Designing a minibinder against an archaeal flavoprotein

The target is an archaeal flavoprotein, or possibly one domain of it.

Target sequence: MTAAPRFAWAVTGSGHELEESLALAARLPDVDLFLSAAAEEVLPMYGRRLEALRRRFRVVRDKTASAVPVGALYAEAYHTLVVAPATSNTVAKCAVGISDSLPTNLYAQAGKLGIPSLVYACDTEPVVVTRAPHDWVTLRPRRIELRNVALLREFEATEVLASAAELEAALGRRLAALGLAWLPAQAAADFLAERGPASDAPGPDDDGAEGRVRRPGETAA

Starting 65-residue minibinder: GIQTVQAPAPADPSADEALRIAREAVREVAEELAARGLMNPDKVRILRIGVRDGILSVHFKHSVD

The site combines an exposed strand with neighbouring helices and loops. The binder's second strand pairs with the target's Val127 and Val129, flanked by contacts with the target's Trp136 and Glu20. Each design modifies the best one so far, called the parent sequence. All structures and binding effects here are computed, not measured.

1. With methionine in place of the binder's Lys61, predicted affinity declines. Lysine forms a salt bridge with the target's Glu20, while neutral methionine finds no lasting partner. The binder's Leu47 and Arg48 also lose contact with the target's Glu17, so the cost may extend beyond one charge pair.

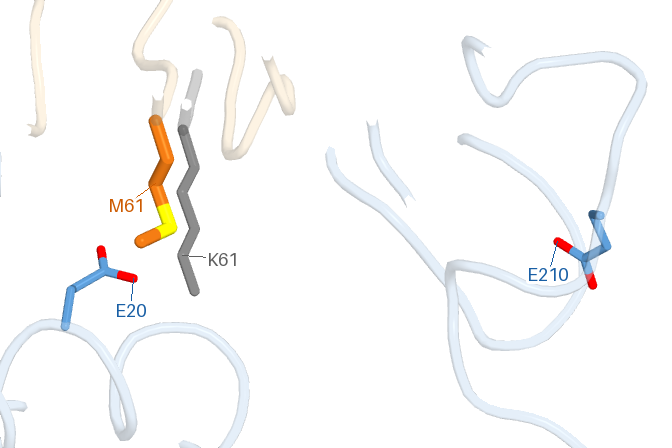
Methionine in place of Lys61 near the target's Glu20 and Glu210, with the old side chain gray, the new one orange and target residues blue. The close-ups each come from a single predicted structure, whose polar contacts are dashed; only those that persist from model to model count as bonds in the text.

2. Tryptophan in place of Ala15, with methionine in place of Ala18, is a drop, predicted to bind far worse. In the binder's helix, Ala15 grazes the target's Val129, Trp136 and Thr138, and Ala18 rests on Val129. No reliable binding pose emerges, perhaps because one or both larger side chains crowd this surface.

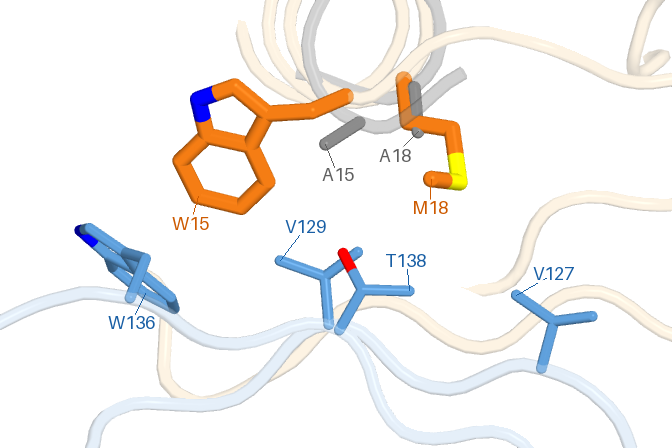
The replacements at Ala15 and Ala18, with the target's Val127, Val129, Trp136 and Thr138.

3. Isoleucine in place of Ala11, with lysine in place of Arg45, should bind about as well as the parent sequence. The binder gives up a faint loop contact with the target's Val127 and a salt bridge to its Glu210. Neither seems essential.

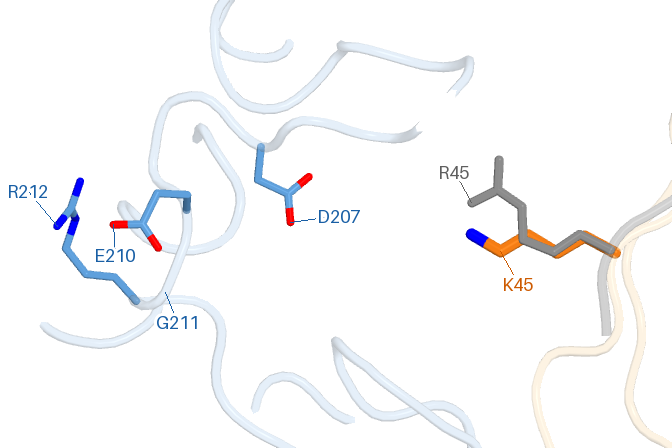
Lysine in place of Arg45, with the target's Asp207, Glu210, Gly211 and Arg212.

4. With alanine in place of Val64, computed affinity holds steady. Neither side chain keeps contact with the target from this spot in the binder's tail.

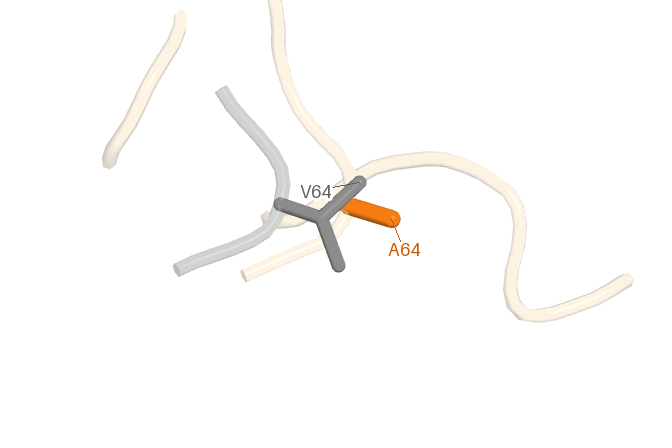
Alanine in place of Val64, with no target residue close enough to draw.

5. Tyrosine in place of Ala15, with asparagine in place of Lys61, is another drop, with far worse predicted binding. The model cannot place the binder with confidence. A ring may not fit where alanine brushes the target's Val129 and Trp136, but the lysine that pairs with the target's Glu20 is also gone, so the blame cannot be assigned.

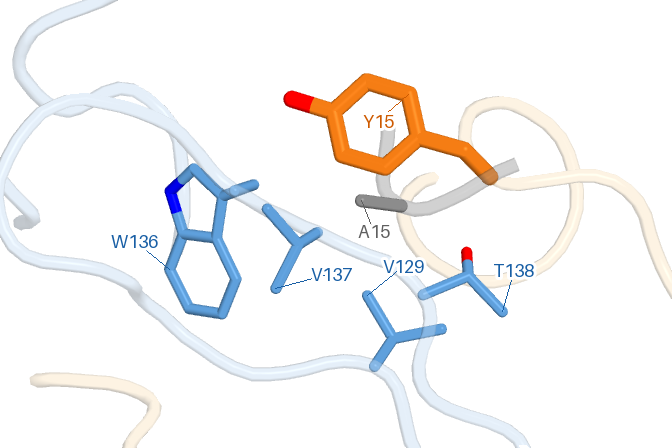
Tyrosine in place of Ala15, with the target's Val129, Trp136, Val137 and Thr138.

6. Valine in place of Ile49 is expected to match the parent sequence. This strand position keeps its backbone hydrogen bonding to the target's Val129, but the shorter side chain no longer packs there. The binder's Ala15 and Leu19 settle against Val129 instead, which may compensate.

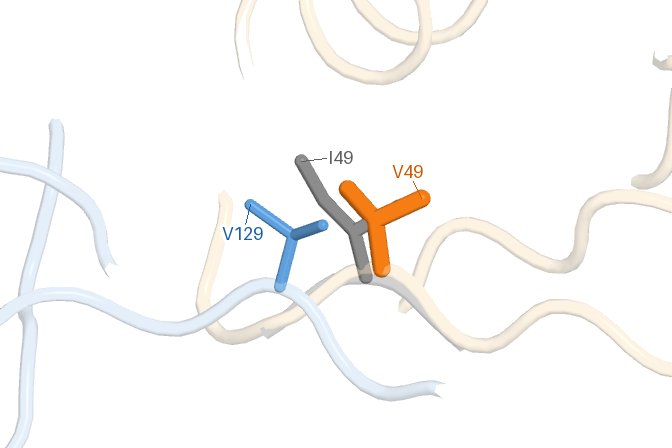
Valine in place of Ile49, beside the target's Val129.

7. With phenylalanine in place of Ile2 and methionine in place of Lys61, predicted affinity improves. From the binder's first strand, isoleucine reaches only the target's Glu20 and Ala164. The broader ring also covers Leu24, Ala165 and Glu168, and its backbone hydrogen-bonds to Glu168. Methionine gives up the Glu20 salt bridge and just brushes the target's Leu192, while the binder's His59 gains contact with the target's Ser163. Since methionine alone is unfavorable in design 1, the ring's wider packing probably drives the gain. Both replacements enter the parent sequence.

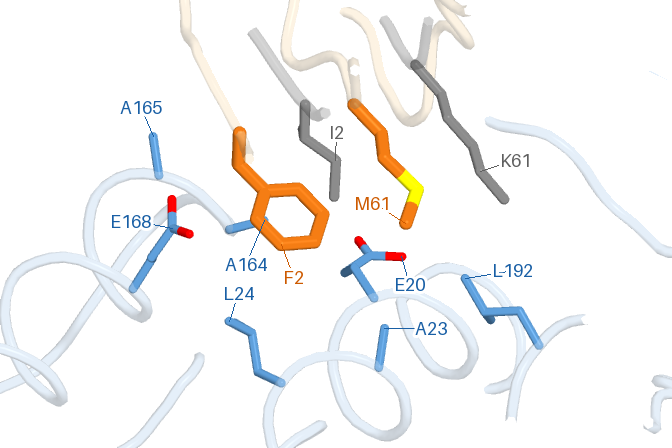
The replacements at Ile2 and Lys61, with the target's Glu20, Ala23, Leu24, Ala164, Ala165, Glu168 and Leu192.

8. Asparagine in place of Leu47, with valine in place of Ile49, brings no predicted gain or loss. Like leucine, asparagine lies against the target's Glu20, and its amide adds a hydrogen bond to that residue. Valine again keeps the strand pairing while the binder's helix takes over packing on the target's Val129.

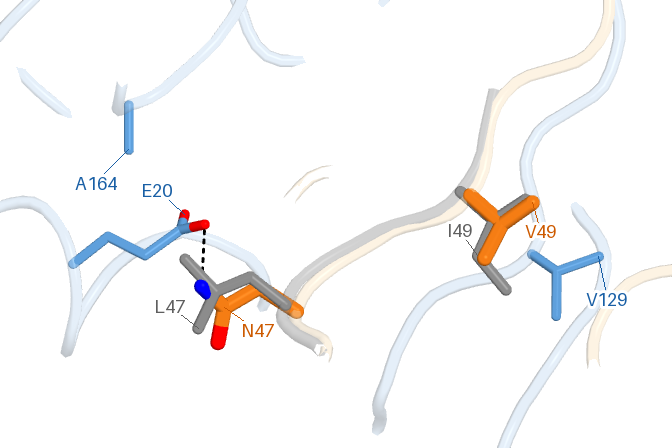
The replacements at Leu47 and Ile49, with the target's Glu20, Val129 and Ala164.

9. Leucine in place of Ala11 should bind about as tightly as the parent sequence. Alanine only skims the target's Val127, and leucine makes no persistent contact. As with isoleucine, extra hydrophobic bulk in this binder loop seems to find nothing to cover.

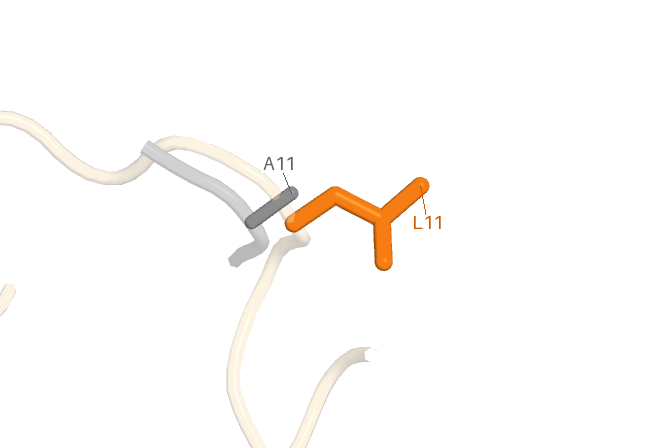
Leucine in place of Ala11, with no target residue near enough to show.

10. With arginine in place of Phe2, modelled affinity falls sharply. Arginine forms a salt bridge with the target's Glu168 and still touches Leu24 and Ala164, but loses the packing on Glu20, Ala165 and Glu168 and the backbone hydrogen bond. A flexible, charged chain appears to be a poor substitute for a broad nonpolar face, even with acidic neighbours.

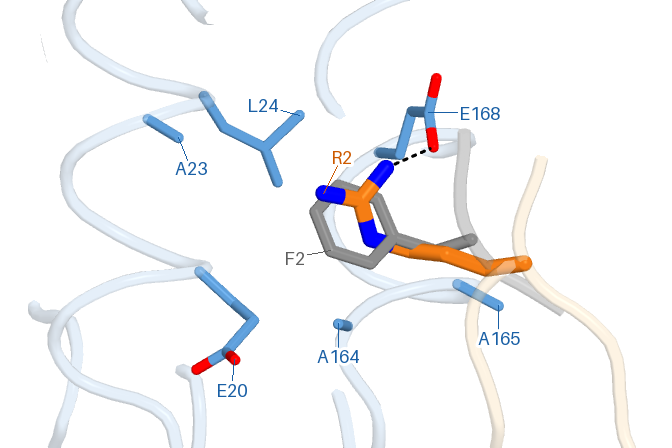
Arginine in place of Phe2, with the target's Glu20, Ala23, Leu24, Ala164, Ala165 and Glu168.

11. Serine in place of Arg48 is a keeper, predicted to bind better. From the binder's second strand, arginine makes salt bridges with the target's Glu17 and Glu125, leans on Val128 and hydrogen-bonds to the backbone of Ala162. Serine merely sits against the target's Thr130. These contacts do not explain the gain, though a small residue may spare the cost of confining and dehydrating a long, charged one. Ser48 joins the parent sequence.

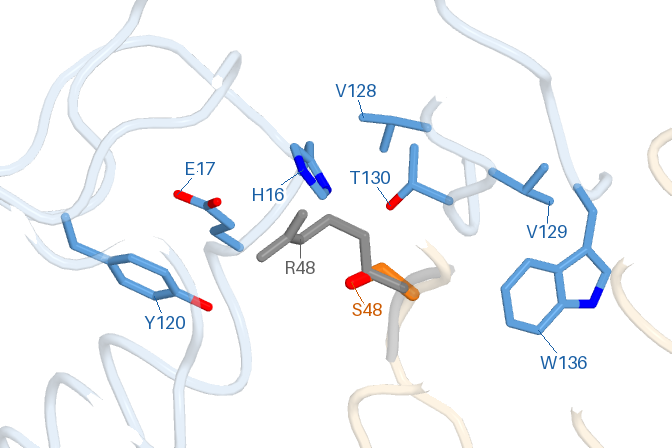
Serine in place of Arg48, with the target's His16, Glu17, Tyr120, Val128, Val129, Thr130 and Trp136.

12. Proline in place of Ile46, with phenylalanine in place of His59, should bind far less tightly than the parent sequence. Isoleucine packs against the target's Trp136, which proline hardly reaches, while phenylalanine keeps histidine's contact with the target's Ser163. The binder's Phe2 also loses its hold on the target's Glu168. Proline lacks a backbone NH and often distorts strands, making it a suspect, but neither replacement is tested alone.

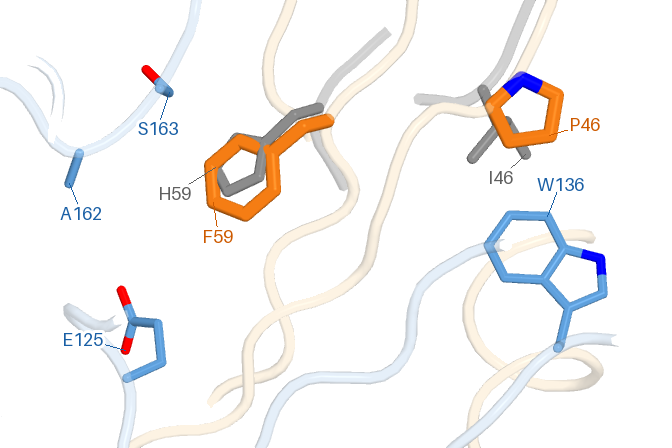
The replacements at Ile46 and His59, with the target's Glu125, Trp136, Ala162 and Ser163.

13. With asparagine in place of Gln3, predicted affinity is essentially unchanged. Both amides only graze the target's Ala165, so shortening this binder side chain alters little.

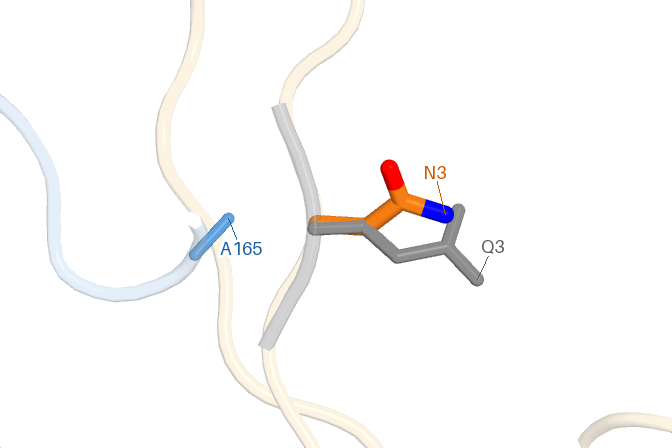
Asparagine in place of Gln3, near the target's Ala165.

14. Asparagine in place of Ala15, with tryptophan in place of Arg52, comes out even in the prediction. Asparagine trades faint contacts with the target's Val129 and Thr138 for a hydrogen bond to its Trp136 backbone, so this helix position has room for modest growth. Tryptophan keeps arginine's packing on the target's Glu125 and Pro126 but loses the hydrogen bond to the Thr124 backbone. The two effects may be small or may cancel.

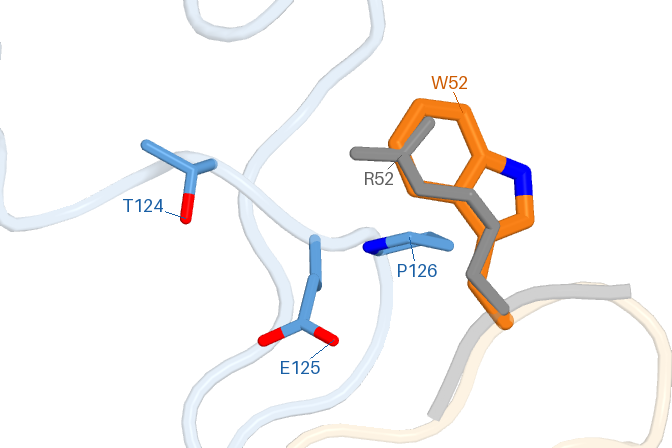
Tryptophan in place of Arg52, with the target's Thr124, Glu125 and Pro126.

15. Lysine in place of Ile46 is expected to bind much more weakly than the parent sequence. The residue leaves the target's Trp136 for Glu19 and Glu20, and lands near the like charge of the target's Arg195. The binder's Leu47 and Ser48 lose their contacts too. This suggests that nonpolar packing on the tryptophan helps hold the whole strand in position.

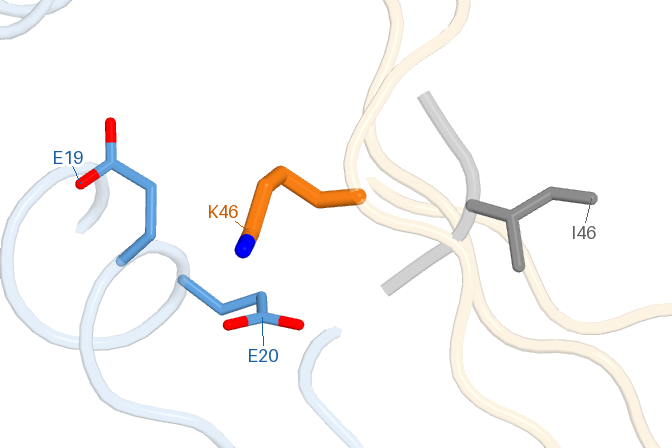
Lysine in place of Ile46 near the target's Glu19 and Glu20, with the old binder overlaid on the new pose.

16. With leucine in place of Arg45 and glutamine in place of Ile46, computed affinity declines steeply. Leucine removes a positive charge from beside the target's Arg195 but makes no stable contact. Glutamine moves from the target's Trp136 to Glu20, the binder's Leu47 moves the opposite way, and its Ser48 leaves the target's Thr130. The resemblance to design 15 points to the loss of isoleucine, although leucine may contribute.

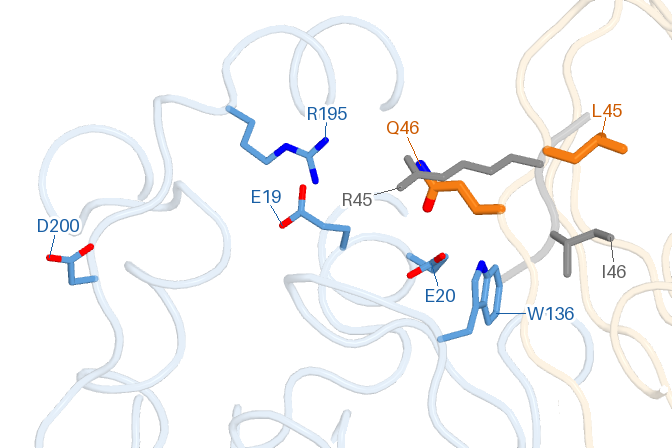
The replacements at Arg45 and Ile46, with the target's Glu19, Glu20, Trp136, Arg195 and Asp200.

The best overall is design 11, which carries Phe2, Ser48 and Met61. It is predicted to bind far better than the starting design, with a confidently modelled interface.

Final sequence: GFQTVQAPAPADPSADEALRIAREAVREVAEELAARGLMNPDKVRILSIGVRDGILSVHFMHSVD

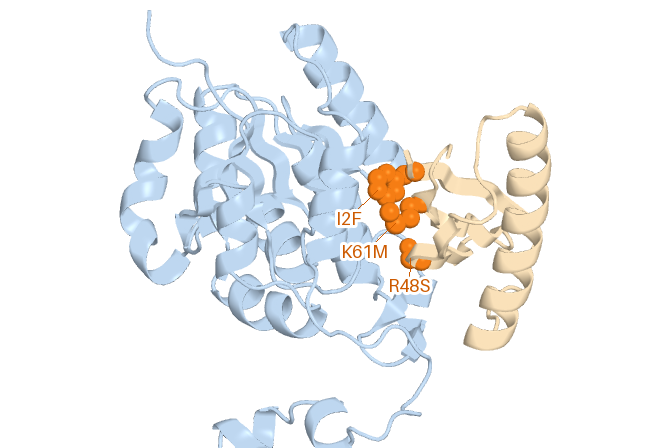
The final complex, with the target pale blue, the binder pale orange and side chains that differ from the start as orange spheres.

For this target, the predictions favor strand pairing supported by two hydrophobic anchors. Binder positions 49 and 51 bond backbone to backbone with the target's Val129 and Val127, and either isoleucine or valine serves at 49. One anchor is phenylalanine at binder position 2, spread across the target's Leu24, Ala164, Ala165 and neighbouring glutamates. The other is isoleucine at 46, which joins the binder's Leu19 against the target's Trp136. At binder position 48, small serine is preferred to arginine, while the conservative or peripheral changes tried at 3, 11 and 64 matter little.

The predictions argue against a positive charge at either anchor. More tentatively, because they appear only in paired replacements, proline or glutamine at 46 and large rings at 15 are also best avoided. Salt bridges are an unreliable guide here, so judge each one by the packing it preserves or displaces.